The target is a cupin type-2 domain-containing protein. The site lies across several of its strands and neighboring loops and includes its N-terminal segment.

Target sequence: MIGNEKYNINTDIKFEALQLIDVQQLSNQCQEKWFNQTLCQVNDSVVRLGIIQGEFHWHKHDKEDELFYVISGKLFVEVEGREIELTPNQGFMVPREVLHRTRAPERTVMLMMSGCTVTPVGD

The binder is a nanobody (VHH), which starts as: QVQLQESGGGLVQAGGSLRLSCAASGSIFEDLLLGWYRQAPGKQRELVAHSLDEEHPVYADSVKGRFTISRDNAKNTVYLQMNSLKPEDTAVYYCNAEEWEGGTITESYWGQGTQVTVSS

In silico complex, binder last:
């Protein structure tokens, strides 16, 4: 549907166990304004790289909590009733079933962590 | 450029129903992200319902289970079916359309609003 066709999302796990994950190198090699890549699985959770500039649509995840953790740039997380600003080394966890949207006024690199059943564009 | 016109607001008793319509003028209707916001007097405009497409609607917690968003691409119209209305639903309801390109929202359009008043 619209999500996978219009968003650059790769849900294949990019790194096997015991492989180095270098987020700086990955982000430097990516020229996309929007890119989403699953990096590894830890137990029943996945760690995903997110590169964003601009606004993502309103969405929620029915079964998965989602942590946003900013590496560089600036991310705003809009949760019904308020807006949370994240700068580098700040994180914010959005619980399952909570409606939210994100926006980044400048190119932003972040990690996202959620249950391995997550659909990145939402349910 | 997209123009939006809402209709269907009015006065209704608590427990009643209304259906809002929003007609869009534009040839790319099916590519729009469409939704409804509302604003009560003295409060900030808040999201009511939005949809990425026909299969991915989302709703504010306060209306979930009572309101349904839908669209008719042939008529370039988005609807909000509001059931089990409460006095707290009293507000001006605004239609919203967003154009999306290259992973981001590029334009946002708003209707003039339609008043919904729910009497107790």

Every structure and outcome here is a computed prediction, and nothing has been measured in a binding experiment. Residues are numbered sequentially along each chain, not by an antibody scheme.

## Round 1: His50Tyr

The binder's His50, in CDR2, rests against the target's Trp58. What does a tyrosine do in its place?

His50Tyr is predicted to boost binding greatly and is carried forward. Tyr50 keeps the contact with target Trp58 and adds His57, while binder Val58 gains contact with target Lys60. The larger ring probably covers this aromatic patch more fully.

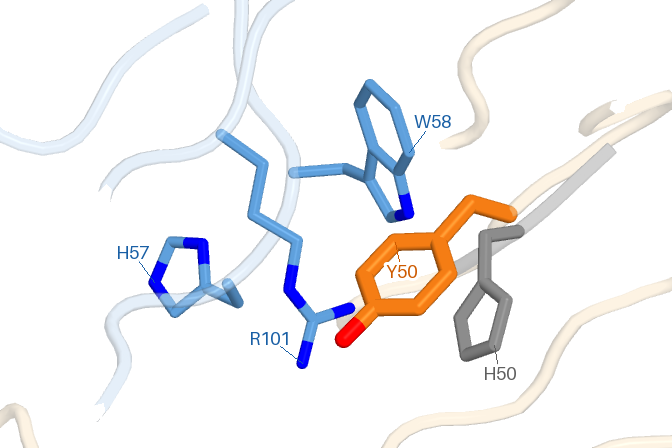
His50Tyr, with the old side chain gray, the new one orange, and target residues His57, Trp58 and Arg101 blue. Each close-up shows one of several predicted models, with close polar atoms joined by dashes; some don't hold up in repeat predictions, and the text doesn't count them.

## Round 2: Gly102Gln

Gly102, in CDR3, only grazes target Lys6, Tyr7, Asn8 and Trp34. Does giving it a polar side chain matter?

Gly102Gln is predicted to leave binding about the same and is not kept. Binder residues 102 and 103 now hydrogen-bond to target Lys6, but backbone to backbone, so the glutamine side chain seems to add little.

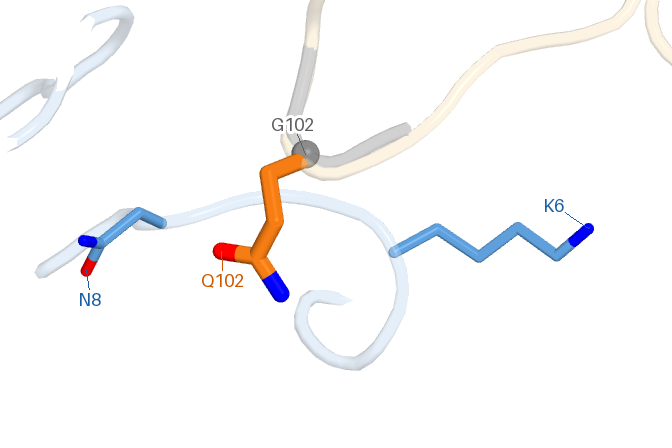
Gly102Gln beside target Lys6 and Asn8.

## Round 3: Glu55Asp

The binder's Glu55, in CDR2, has no lasting contact with the target. What follows from shortening it?

Predicted binding hardly moves, and glutamate stays. Asp55 finds no steady partner either, which likely explains the indifference.

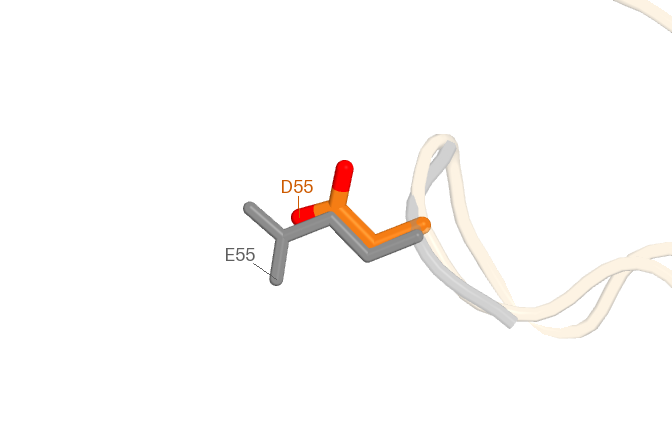
Glu55Asp, with no target residue near enough to draw.

## Round 4: Gly102Asp + Thr104Met

Like Gly102, CDR3's Thr104 makes only glancing contact, in its case with target Lys33, Trp34, Gln53, Gly54 and Glu55. How do an acid at 102 and a long nonpolar chain at 104 fare?

The pair is predicted to be tolerated, without gain, and is set aside. Met104 lies against target Lys33 and Trp34, while Asp102 stays at the fringe. The contacts do not explain why the added packing brings no benefit.

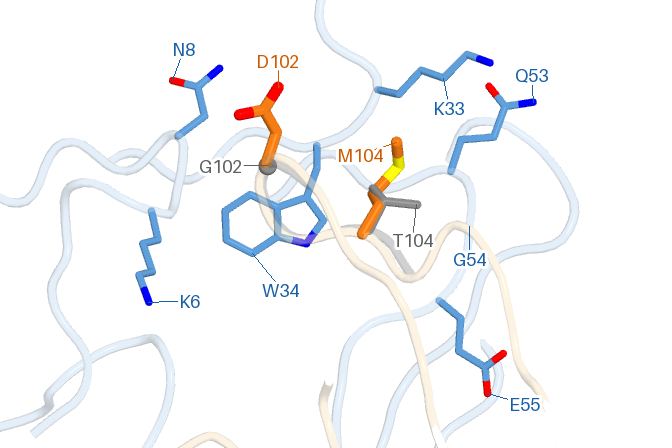
Gly102Asp + Thr104Met near target Lys6, Asn8, Lys33 and Trp34.

## Round 5: His56Arg

His56, in CDR2, leans on target Ile2. What happens with a longer, positively charged arginine?

This design is predicted to bind better, so Arg56 joins Tyr50 in the best design so far. The arginine hydrogen-bonds to the backbone of target Ile2 and Gly122 and lies against Asp123. Binder Gly102 also gains a backbone hydrogen bond with target Asn8. Arginine's reach and multiple hydrogen-bond donors probably let it bridge the two ends of the target chain.

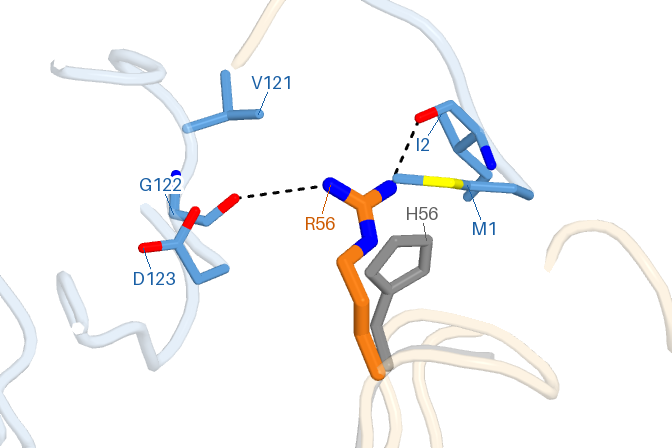
His56Arg with target Met1, Ile2, Gly122 and Asp123.

## Round 6: Leu52Ile + Thr104Leu

CDR2's Leu52 sits against target His57, and binder Thr104 still just brushes the patch around target Trp34. What do isoleucine and leucine make of these places?

Together they are predicted to be advantageous, and both are kept. Binder Ile52 contacts target His59 as well as His57, and Leu104 settles onto target Lys33, Trp34, Gln53 and Gly54. Binder Glu55 now engages target Met1, and binder Glu98 is no longer close to the like-charged target Glu55. Closer packing and less repulsion may both help, but neither mutation can be credited alone.

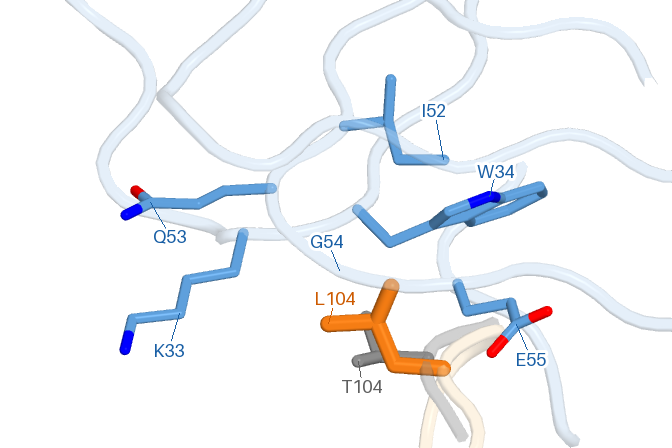
Thr104Leu among target Lys33, Trp34, Gln53 and Gly54.

## Round 7: Gly102Lys

Binder Gly102 still skims target Lys6, Tyr7, Asn8 and Trp34. How does a positive charge sit here?

Gly102Lys is predicted to be neutral and is not adopted. Lys102 touches target Asn8, and binder Leu104 reaches target Glu55, apparently to little effect.

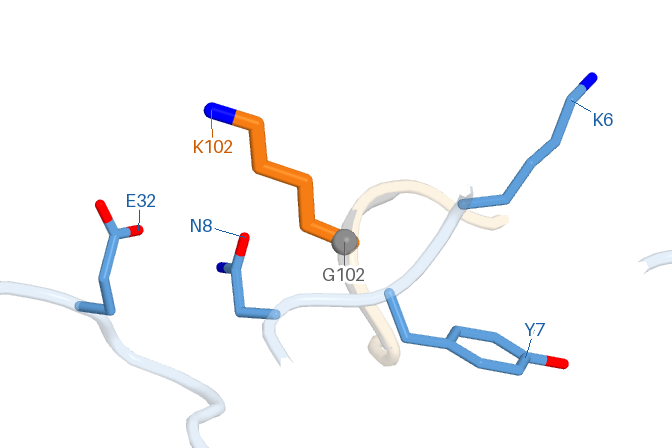
Gly102Lys near target Lys6, Tyr7, Asn8 and Glu32.

## Round 8: Gly103Tyr

The next CDR3 residue, Gly103, lightly touches target Lys6, Tyr7, Trp34, Glu55 and Phe56. What does a tyrosine do among these neighbors?

The mutant is predicted to bind far worse, so glycine remains. Tyr103 presses against target Lys6, Tyr7, Asn8 and Trp34 and hydrogen-bonds to the nearby backbone. However, binder Asp31 loses its salt bridge with target Lys6, and binder Asp53 loses its hold on target Met1 and Ile2. The ring may make room for itself by displacing the target's N-terminal segment.

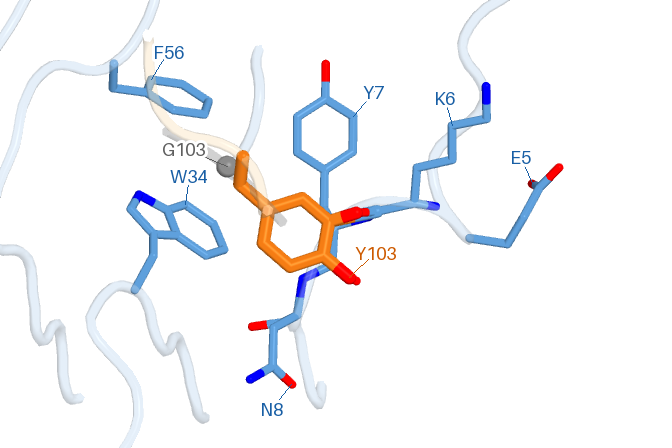
Gly103Tyr with target Lys6, Tyr7, Asn8 and Trp34.

## Round 9: Gly103Phe

Phenylalanine offers the same ring without the hydroxyl. How does it compare with the binder's lightly touching Gly103?

Gly103Phe is predicted to diminish binding sharply and is dropped. The ring nestles among target Tyr7, Trp34, Phe56 and Val121, yet binder Asp31 and Asp53 lose the same contacts as before. This points to bulk, or the loss of glycine's backbone freedom, rather than the hydroxyl.

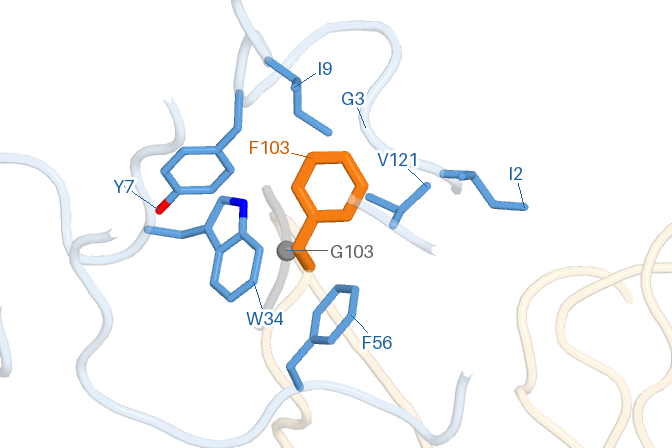
Gly103Phe among target Tyr7, Trp34, Phe56 and Val121.

## Round 10: Glu55Asp + Gly102Lys

Binder Glu55 now rests on target Met1 and hydrogen-bonds to its backbone, while Gly102 remains at the edge of the site. What comes of mutating both?

Predicted binding is essentially unchanged, and neither mutation is kept. Asp55 preserves the Met1 contacts, and Lys102 forms a backbone hydrogen bond with target Lys6, a bond that also brought no gain in round 2.

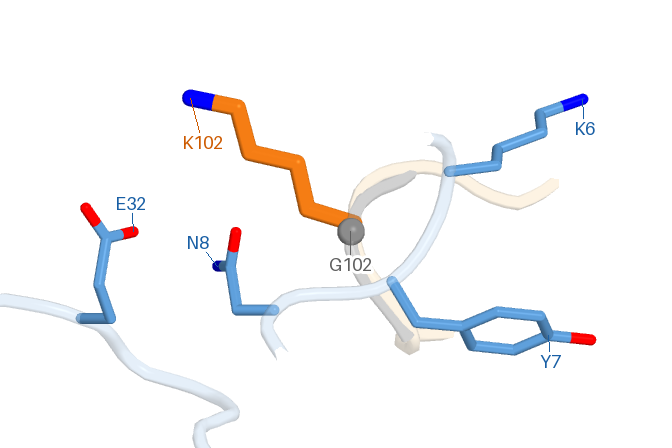
Gly102Lys alongside target Lys6, Tyr7, Asn8 and Glu32.

## Round 11: Glu55Asp

With binder Glu55 touching target Met1, what does the shorter acid do by itself?

It is predicted to be tolerated, and the best design so far stands. Asp55 makes the same packing contact and hydrogen bond with Met1, so either length seems to serve.

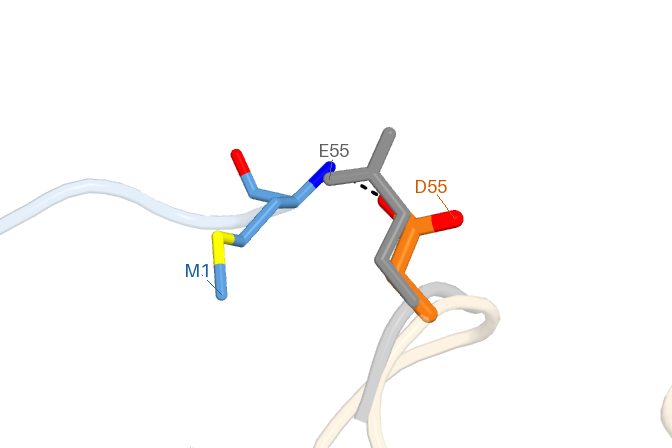
Glu55Asp next to target Met1.

## Round 12: Glu55Tyr + Arg56Trp

Between them, binder Glu55 and Arg56 hold target Met1, Ile2, Gly122 and Asp123. What if both become aromatic?

The pair is predicted to be very damaging and is discarded. Tyr55 has no stable partner, and Trp56 contacts only the target's C-terminal Val121, Gly122 and Asp123. Binder Val58 also leaves target Lys60. Losing the bridge between the chain ends is a plausible cause, though the two mutations cannot be separated.

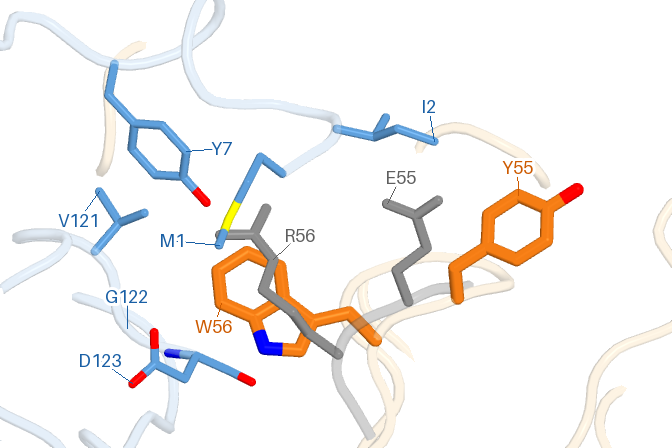
Glu55Tyr + Arg56Trp with target Met1, Ile2, Val121, Gly122 and Asp123.

## Round 13: Gly102Met

Binder Gly102 has only faint contact with the target around Lys6 and Asn8. Does a flexible nonpolar side chain change things?

The design is predicted to bind about equally well, and glycine is retained. Met102 touches target Asn8, and binder residues 102 and 103 form backbone hydrogen bonds with target Lys6. Binder Arg56 trades its bond to target Ile2 for bonds to Tyr7 and Val121, and binder Asp31 loses its salt bridge. Gains and losses may cancel, and that salt bridge alone probably does not explain rounds 8 and 9.

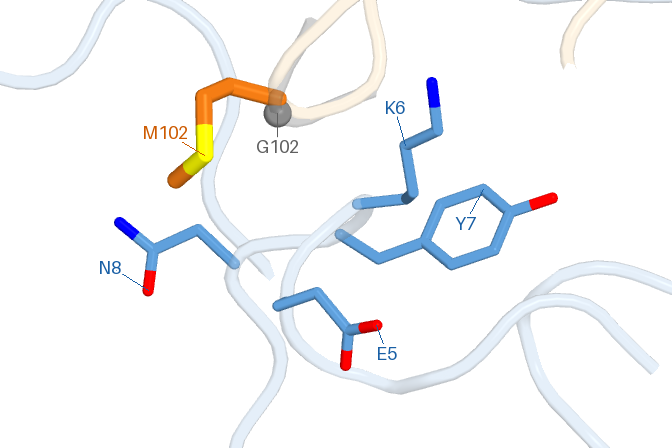
Gly102Met beside target Glu5, Lys6, Tyr7 and Asn8.

## Round 14: Arg56Lys + Val58Ile

In CDR2, Arg56 spans the target's two ends and Val58 lies against target Lys60 and Leu99. How do two conservative mutations fare?

They are predicted to diminish binding and are not carried forward. Lys56 forms a salt bridge with target Asp62 in place of arginine's contacts, and Ile58 keeps only Leu99. Binder Asp31, Leu47 and Asp53 lose contacts too, although CDR3 gains some. Positive charge alone may not replace arginine's hydrogen bonding, but Val58Ile could share the blame.

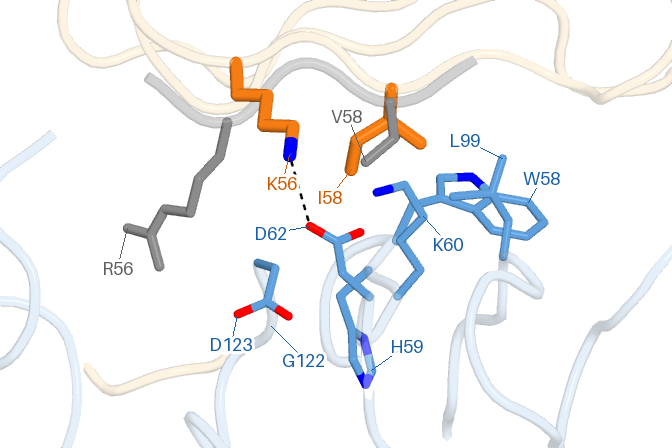
Arg56Lys + Val58Ile near target Lys60, Asp62, Leu99 and Asp123.

## Round 15: Tyr50Phe + Gly103Val

Binder Tyr50 covers target His57 and Trp58, while Gly103 grazes the pocket of residues around target Tyr7. What results from removing the hydroxyl of one and adding a branched side chain to the other?

Predicted binding falls steeply, and the pair is rejected. Phe50 keeps tyrosine's partners, and Val103 meets target Tyr7, Trp34 and Phe56. Binder Asp31, Leu33 and Leu47 lose target Lys6, His57 and Leu99, respectively. Earlier rounds make Gly103Val the likelier cause, but Tyr50Phe is not tested alone.

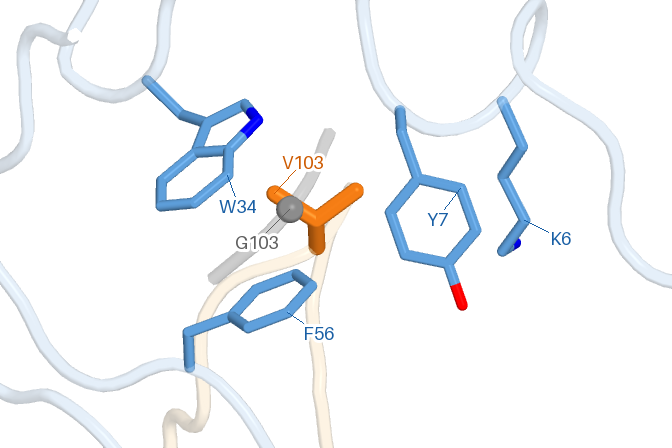
Gly103Val with target Lys6, Tyr7, Trp34 and Phe56.

## Round 16: Arg56Tyr + Leu104Pro

Binder Arg56 bonds to the backbone of target Ile2 and Gly122, and Leu104 covers the patch around target Trp34. What do tyrosine and proline do here?

The combination is predicted to bind far worse and is not kept. No reliable binding arrangement emerges, so there are no new contacts to interpret. Tyrosine may fail to bridge the target's ends, and proline may distort CDR3, but both ideas are conjecture.

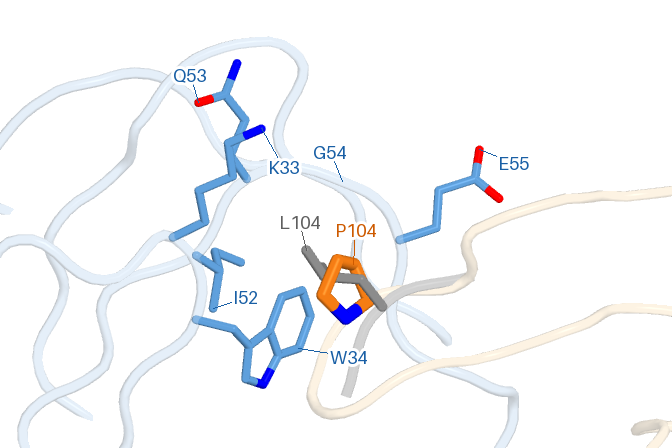
Leu104Pro with target Lys33, Trp34, Gln53 and Gly54.

## What this target wants

The best design overall comes from round 6 and carries His50Tyr + Leu52Ile + His56Arg + Thr104Leu. It is predicted to bind far better than the start, with a confidently modelled interface.

Final sequence: QVQLQESGGGLVQAGGSLRLSCAASGSIFEDLLLGWYRQAPGKQRELVAYSIDEERPVYADSVKGRFTISRDNAKNTVYLQMNSLKPEDTAVYYCNAEEWEGGLITESYWGQGTQVTVSS

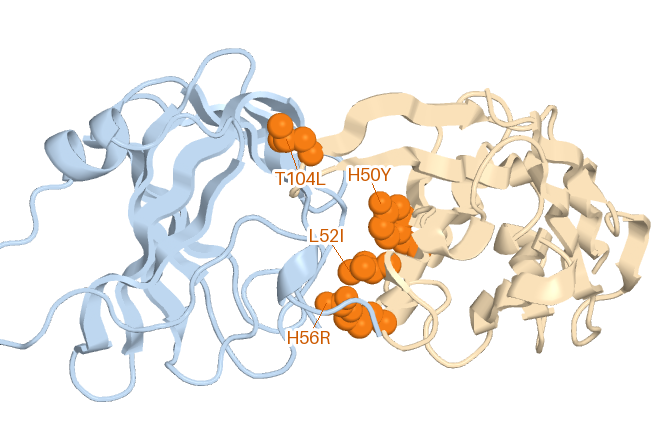
The whole final complex, with the target pale blue, the binder pale orange and the mutated side chains as orange spheres.

The predictions favor a tyrosine at binder position 50, over target His57 and Trp58, and an arginine at 56, bonding to the backbone at both ends of the target. They also favor, as a pair, branched nonpolar side chains at 52 and 104: isoleucine against target His57 and His59, and leucine against the Trp34 patch.

Around these, binder Tyr37 and Leu47 hold target Trp58, binder Asp31, Asp53 and Trp100 engage the N-terminal segment, binder Glu98 pairs with target Arg101, and binder Ile105 bonds to the backbone of target Glu55. These positions are never mutated, so their preferences are unknown.

In the models, binder position 55 accepts either acid, and 102 accepts varied side chains without benefit. Position 103 is best left as glycine, since larger residues there gain local contacts while others are lost. Replacing Arg56 and placing proline at 104 also look unfavorable, though that evidence comes only from paired mutations.